Nanobody designs against an acyl-CoA thioesterase-like N-terminal HotDog domain-containing protein from Alphaproteobacteria

Target sequence: MSDDLLPTRGEQVQAFLGRTPFAQEIGMRCEVMGDEMTAIMPFQQKLIGNFTIQALHGGAIAAFLELTAMAQVYLVTEHLERPPRPINITIDYLRQGHAKDTFARATITKMGRRMCSVRAEAWQDERSKPVTSLLAHFKVSGD

Starting nanobody, numbered sequentially along the chain: QVQLQESGGGLVQPGGSLRLSCAASGTDDSFYFAGWYRQAPGKERELVASIFLGAFAIYAESVEGRFTISRDNVKNTLYLQMNSLKPEDTAMYYCRDDWWGSWGQGTQVTVSS

Backbone model:
């Protein structure tokens, strides 16, 4: 009964993305299933960084991946009042992003008391052939 | 609490330039996700520029090529360089830290001949 008056953590993740103008500008959506999620960045022409070959801006994909990783950590850290802060991020651009929808998932590789390590990948056609990958560490203590 | 204070607004002629600043206090870790917004009389507040990871920026179409958003981590300050100003840029300008959900008080920019 009392739990019906409070948003689930998944609902809190959705609300955070819905009130984050940057996430809205890149059209980011996510599908949350328990403690897992899949994110989508639908194609928009404004996301093109190389107009000659119609390739997505690497920075847009990187931002999409960081938001995906942050949301995944937030989803599983119910003690945090706000999404966790990134400590550091490493981005590898593996393949050219084409003018189409981009998908992402993040996997927590280590959950510590103070810090959380996350690996994320973005893909367009095949999940096994990501266009960009991310390794990040988030601060999860102190909230 | 994070507190934001804008400065640098004023009266300027068309074609002129201004640099807005937004200083953050209450934390040393601001503006990872941040933006500048503006509200003209009778209009809704609109996004002008947004910055992510200190480097990637998105701009409203009406300011693309004329405005530049940037961040100084050492000074904990967000900037908006406004060049080639037009009367249509007249508005109250606000900064926002998306992480904290904090807004500044605003600084007025008036572009008039």
């Amino acid at each position: 009964m009392s739990d019906d008056l409070l948003p689930t953590r998944g609902e809190q993740v959705q609300a955070f993305l819905g009130r984050t103008p940057f996430a809205q500008e890149i059209g980011m959506r996510c599908e949350v299933m328990g403690d897992e999620m899949t994110a989508i960045m639908p194609f928009q022409q404004k996301l093109i960084g190389n107009f000659t070959i119609q390739a997505l801006h690497g920075g847009a994909i990187a931002a999409f991946l960081e938001l995906t990783a942050m949301a995944q950590v937030y989803l599983v850290t119910e003690h945090l009042e706000r999404p966790p802060r990134p400590i550091n991020i490493t981005i590898d651009y593996l393949r050219q992003g084409h003018a189409k929808d981009t998908f992402a998932r993040a996997t927590i590789t280590k959950m510590g008391r103070r810090m959380c390590s996350v690996r994320a990948e973005a893909w367009q056609d095949e999940r096994s052939k990501p266009v960009t990958s991310l390794l990040a560490h988030f601060k999860v203590s102190g909230d | 609490q994070v507190q934001l204070q804008e400065s640098g607004g004023g009266l300027v002629q068309p074609g002129g330039s201004l640099r807005l600043s937004c200083a953050a206090s209450g934390t040393d870790d601001s503006f990872y996700f941040a933006g500048w917004y503006r509200q003209a009389p009778g209009k809704e507040r609109e996004l002008v520029a947004s910055i992510f990871l200190g480097a990637f920026a998105i701009y409203a179409e009406s300011v693309e090529g004329r405005f530049t958003i940037s961040r100084d981590n050492v000074k904990n300050t967000l900037y908006l360089q406004m060049n080639s100003l037009k009367p249509e840029d007249t508005a109250m300008y606000y900064c926002r830290d998306d992480w904290w959900g904090s807004w500044g008080q605003g600084t007025q920019v008036t572009v008039s001949s």

All structures and outcomes were computed by a predictive model, and none was measured in a laboratory.

1. The first design combined binder edits Gly54Leu in CDR2 and Trp99Phe and Trp100Arg in CDR3. Gly54 had no stable contact, Trp99 lay against target Met70 and Pro83 through Arg85, and Trp100 against target Arg82 and Arg85. The design was predicted to bind far more strongly and became the parent, the best design so far and the base for further edits. In a shifted pose, Leu54 reached target Pro86 and Ile89, and Phe99 settled among target Phe16, Tyr74, Arg82 and Pro83. Arg100 hydrogen-bonded to the target's Glu81 backbone, and binder Asp28 and Asp29 paired with target Arg82. Better nonpolar and charge complementarity probably helped, but no edit was isolated.

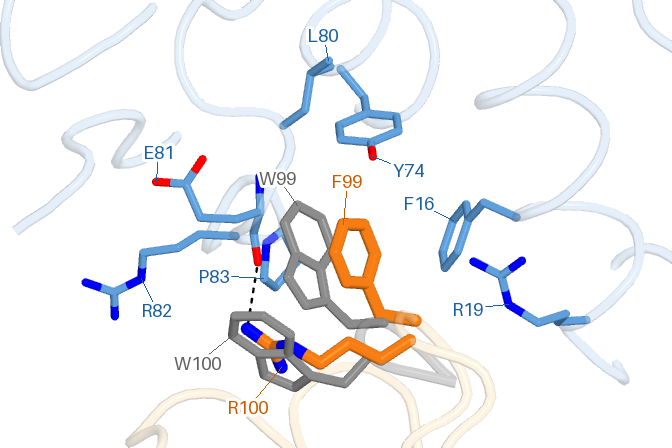
Trp99Phe and Trp100Arg near target Phe16, Tyr74 and Leu80 through Pro83, with the old binder overlaid on the new pose (old side chains gray, new orange, target blue). Here and below, any dashes link polar atoms that lie close in one sampled model; the discussion ignores those that don't recur across predictions.

2. Asp28Arg in CDR1 was combined with Phe52Leu and Phe56Ile in CDR2. Asp28 had formed a salt bridge with target Arg82, both phenylalanines touched target Phe22 and Ala63, and Phe52 also touched Leu67. Predicted binding was judged worse than the parent's. Leu52 added target Glu66 and Ile56 added Ala62, but both CDR1 salt bridges to Arg82 disappeared. The responsible edit could not be identified.

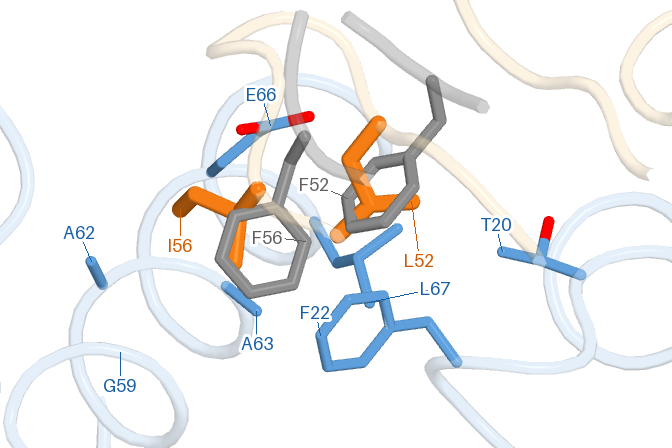
Phe52Leu and Phe56Ile near target Phe22, Ala62, Ala63, Glu66 and Leu67.

3. Tyr32Gln replaced a CDR1 ring that rested on target Arg85 and Pro86. The predicted advantage went to the parent. Gln32 touched only target Pro83, suggesting that a flexible amide covered this proline-rich stretch less well than tyrosine.

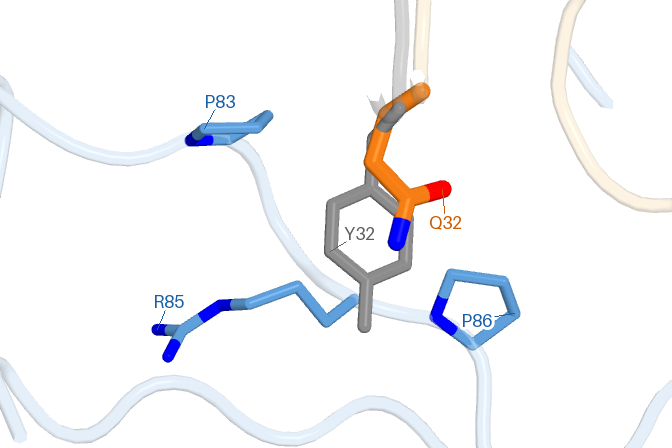
Tyr32Gln near target Pro83, Arg85 and Pro86.

4. Phe33Tyr in CDR1 accompanied Ala55Ser and Phe56Ile. Phe33 had touched target Phe16, Met70 and Pro83, Ala55 had no lasting partner, and Phe56 touched target Phe22 and Ala63. The combination was a predicted loss for binding. Tyr33 kept its neighbors and hydrogen-bonded to the target's Pro84 backbone, Ser55 remained unengaged, and Ile56 lost Phe22. Phe56Ile was shared with design 2, which made removal of that ring a plausible but unproven cause.

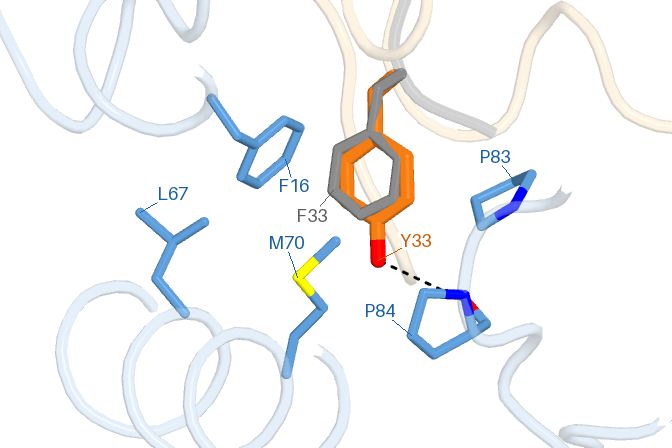
Phe33Tyr near target Phe16, Met70, Pro83 and Pro84.

5. Phe52Leu alone changed the residue lying against target Phe22, Ala63 and Leu67. Predicted binding remained comparable, and the parent was retained. Leu52 kept those contacts and added target Glu66, which also hydrogen-bonded to the backbone of binder Leu53 and Leu54. Leu54 lost target Pro86 and binder Arg100 lost its bond to Glu81, so gains and losses may have cancelled.

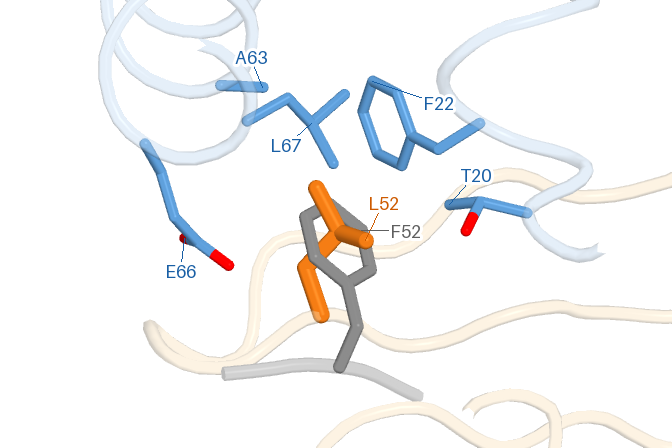
Phe52Leu near target Phe22, Ala63, Glu66 and Leu67.

6. Leu53Arg placed a charge in CDR2 where leucine had touched target Glu66, Met70 and Pro86. Binding dropped, according to the model. Arg53 formed a salt bridge with Glu66, but the pose moved and binder Asp28 and Asp29 parted from target Arg82. The new ion pair apparently did not repay the lost nonpolar contacts and the displacement.

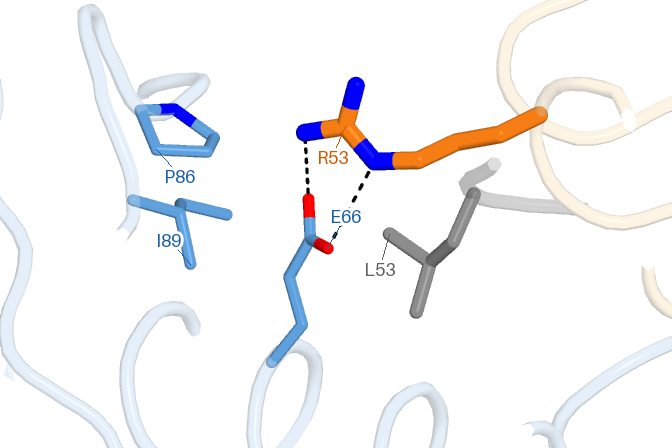
Leu53Arg near target Glu66, Pro86 and Ile89, with the old binder overlaid on the new pose.

7. Phe33Tyr was paired with Phe52Leu, changing the rings that faced target Phe16, Met70 and Pro83, and target Phe22, Ala63 and Leu67, respectively. This design was predicted to bind more strongly and became the parent. Tyr33 now hydrogen-bonded to target Glu66, as did the backbone of binder Leu53 and Leu54. Since Phe52Leu alone was neutral, the added hydroxyl probably supplied the gain, perhaps because the smaller Leu52 let these donors gather around the carboxylate.

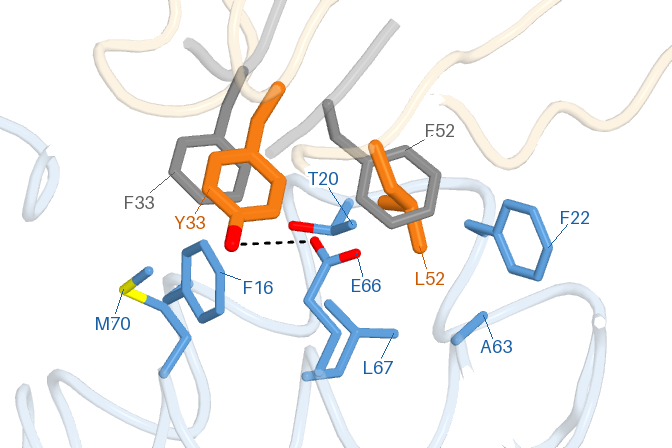
Phe33Tyr and Phe52Leu near target Phe16, Phe22, Glu66, Leu67 and Met70.

8. Leu53Arg was combined with Phe99Lys. Leu53 had touched target Glu66, Pro86 and Phe138, while Phe99 sat among target Phe16, Tyr74, Leu80, Arg82 and Pro83. Predicted binding was judged far worse, and the model could not place the binder reliably. Leu53Arg had already been unfavorable alone, and a lysine in a largely nonpolar site beside Arg82 probably added to the cost.

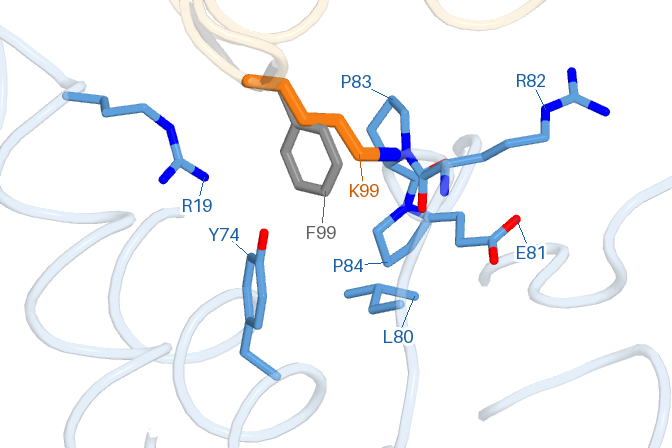
Phe99Lys near target Arg19, Tyr74 and Leu80 through Pro84, overlaid on the parent's pose.

9. Asp28Trp, Leu54Tyr and Phe56Leu were introduced together. Asp28 had paired with target Arg82, Leu54 touched target Glu66 and Ile89, and Phe56 covered target Phe22, Gly59, Ala62 and Ala63. The parent held a large predicted advantage. No dependable pose emerged, so crowding at position 54 and reduced coverage at position 56 remained only possible explanations.

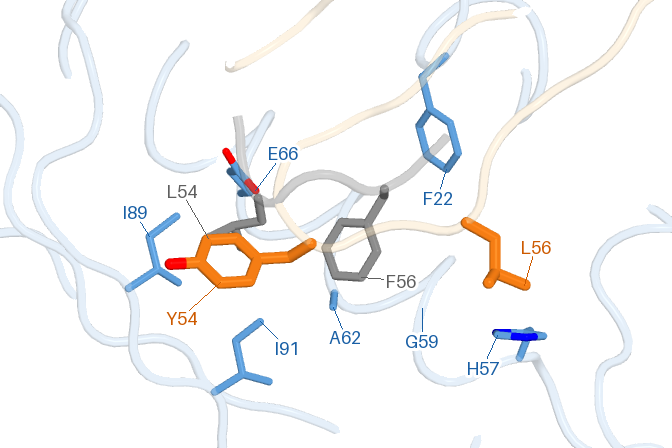
Leu54Tyr and Phe56Leu near target Phe22, Gly59, Ala62, Glu66 and Ile89.

10. The next edits were Asp29Thr, Phe99Leu and Gly101Arg. Asp29 had formed a salt bridge with target Arg82, Phe99 occupied the site lined by target Phe16 and Tyr74, and Gly101 grazed target Arg19. The set was a heavy predicted loss. In an altered pose, Thr29 had no stable partner, Leu99 touched only target Pro83 and Arg85, and Arg101 lay near the like-charged Arg19. Any of these changes could have contributed.

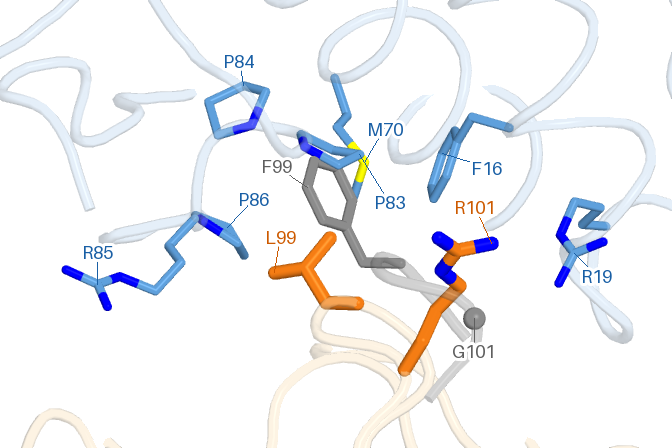
Phe99Leu and Gly101Arg near target Phe16, Arg19, Met70 and Pro83 through Pro86.

11. Asp98Gly removed the side chain of a CDR3 residue that made a backbone hydrogen bond with target Arg19. Predicted binding deteriorated sharply. That bond survived, but the binder shifted, separating its Asp28 from target Arg82 and its Leu52 from target Leu67. The local contacts did not explain the loss; glycine may have loosened the loop or removed a useful negative charge.

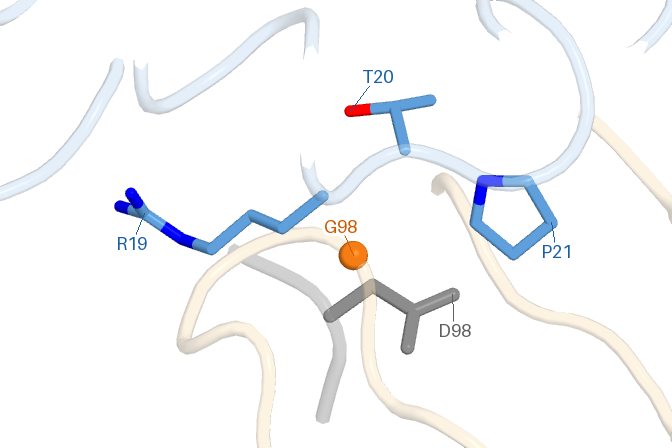
Asp98Gly near target Arg19, Thr20 and Pro21.

12. Leu54Ser and Ile58Leu altered CDR2, where Leu54 had touched target Glu66 and Ile89, and Ile58 touched target Pro21, Phe22 and Glu25. Modelled binding fell. Leu58 kept the same partners, whereas Ser54 gave up Ile89 and hydrogen-bonded to Glu66 through its side chain. Binder Tyr33 lost its own bond to Glu66, so serine may merely have substituted one donor for another while sacrificing nonpolar contact.

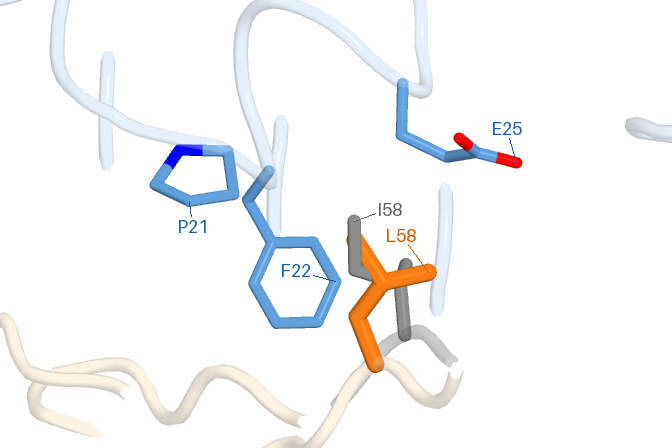
Ile58Leu near target Pro21, Phe22 and Glu25.

13. Asp29Glu, Tyr32Thr and Ala57Phe were combined. Asp29 had touched target Arg82, Pro83 and Arg85, Tyr32 rested on target Arg85 and Pro86, and Ala57 only brushed target Phe22. This design was predicted to bind far more weakly, and its placement was uncertain. Removing the Tyr32 ring had also been unfavorable in design 3, although the longer acid or the added bulk could have mattered too.

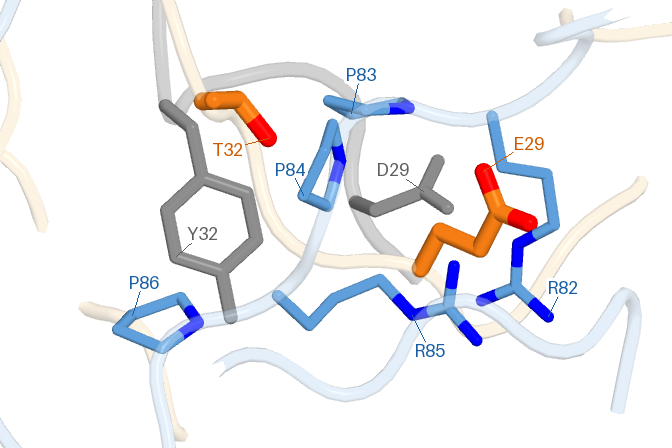
Asp29Glu and Tyr32Thr near target Arg82 through Pro86, overlaid on the parent's pose.

14. Asp28Glu, Tyr32Trp and Ile58Ala changed residues that contacted, in turn, target Arg82, target Arg85 and Pro86, and target Pro21, Phe22 and Glu25. Predicted binding was judged worse. Glu28 found no stable partner, Trp32 lay on target Pro83 and Pro86, and Ala58 retained only Phe22. Reduced coverage at position 58 was a plausible cause, though it was not isolated.

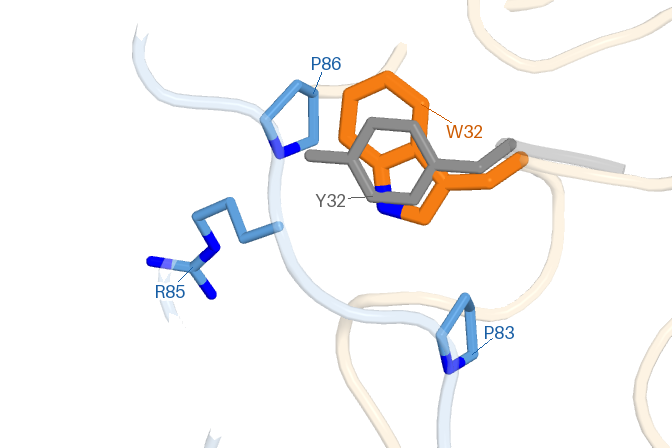
Tyr32Trp near target Pro83, Arg85 and Pro86.

15. Asp28Arg alone reversed the charge of a residue paired with target Arg82. The predicted advantage went to the variant, which became the parent. Arg28 lay near target Arg82 and Arg85, where repulsion would be expected, so its own contacts did not explain the gain. Its neighbors may have fitted better: binder Asp29 formed a salt bridge with Arg85, Tyr32 moved from Arg85 to Pro83, and Tyr33 reached target Leu67.

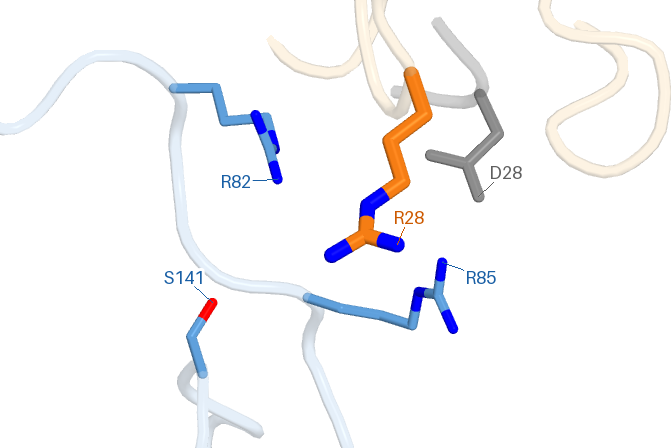
Asp28Arg near target Arg82, Arg85 and Ser141.

16. Tyr33His was paired with Arg96Phe in CDR3. Tyr33 had hydrogen-bonded to target Glu66 and touched Phe16, Leu67, Met70 and Pro83, while Arg96 lay along target Arg19 and hydrogen-bonded to its backbone. The pair was a large predicted loss. In a changed pose, His33 kept Glu66 and Leu67 but lost the other partners, and Phe96 touched target Pro21 instead of Arg19. Keeping the Glu66 bond was apparently insufficient when the surrounding contacts were lost.

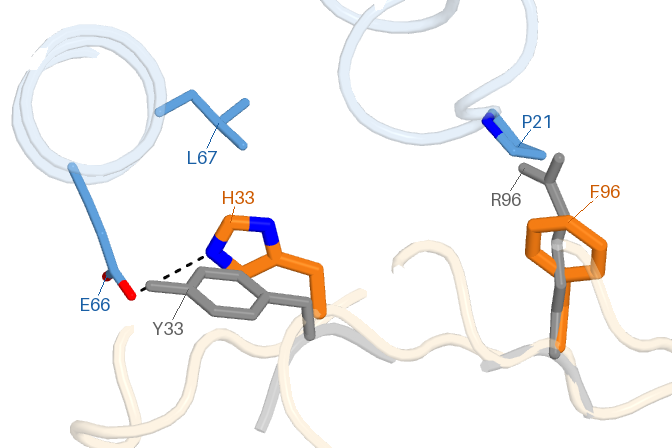
Tyr33His and Arg96Phe near target Pro21, Glu66 and Leu67, with the old binder overlaid on the new pose.

17. Ser50Lys and Leu52Gly changed CDR2 residues that touched target Pro21 and target Phe22, Ala63, Glu66 and Leu67, respectively. Predicted binding deteriorated greatly, and no reliable arrangement was found. Glycine probably left a hydrophobic patch uncovered, and lysine may have been too large and charged for the space beside Pro21.

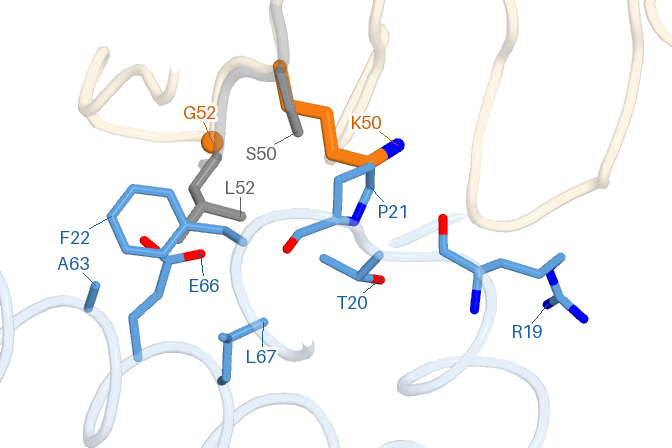
Ser50Lys and Leu52Gly near target Pro21, Phe22, Ala63, Glu66 and Leu67, overlaid on the parent's pose.

Design 15 was the best overall, carrying Asp28Arg, Phe33Tyr, Phe52Leu, Gly54Leu, Trp99Phe and Trp100Arg. Its interface was modelled with confidence, and it was predicted to bind far better than the starting nanobody.

Final sequence: QVQLQESGGGLVQPGGSLRLSCAASGTRDSFYYAGWYRQAPGKERELVASILLLAFAIYAESVEGRFTISRDNVKNTLYLQMNSLKPEDTAMYYCRDDFRGSWGQGTQVTVSS

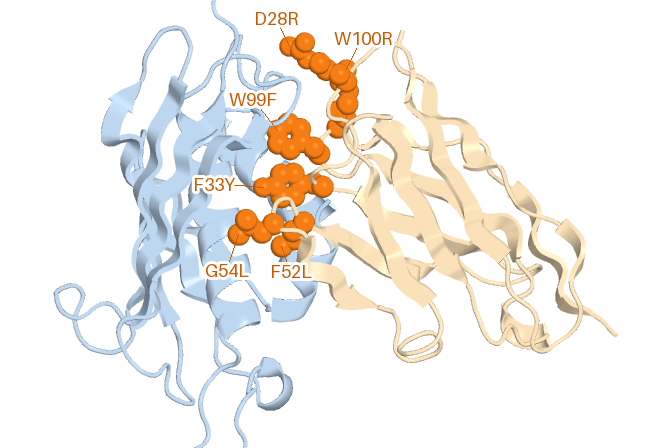
The whole final complex, with the target pale blue, the binder pale orange and side chains differing from the start as orange spheres.

Against this target, the predictions favored nonpolar coverage of the helical surface, with hydrogen bonds converging on target Glu66. Binder Tyr33 supplied both, aided by the backbone at positions 53 and 54. The preferred CDR2 had leucines at 52 through 54 spanning target Phe22 and Leu67 to Pro86 and Ile89, Phe56 over target Phe22, Ala62 and Ala63, and Ile58 against target Pro21 and Phe22. In CDR3, the best design placed Phe99 between target Phe16, Tyr74 and the Leu80–Pro83 loop, Arg96 and Asp98 beside target Arg19, and Arg100 in a salt bridge with target Glu81. In CDR1, it used Tyr32 on target Pro83 and Pro86, Asp29 opposite target Arg85, and Arg28 despite the nearby positive charges.

The predictions disfavored glutamine at binder position 32, arginine at 53 and glycine at 98, each tested alone. Replacing Phe56 or Phe99, shrinking residue 52 to glycine or 58 to alanine, and making residue 54 polar also accompanied losses, though only in combination with other edits. A new salt bridge or hydrogen bond was generally not favored when it came at the expense of nonpolar contact.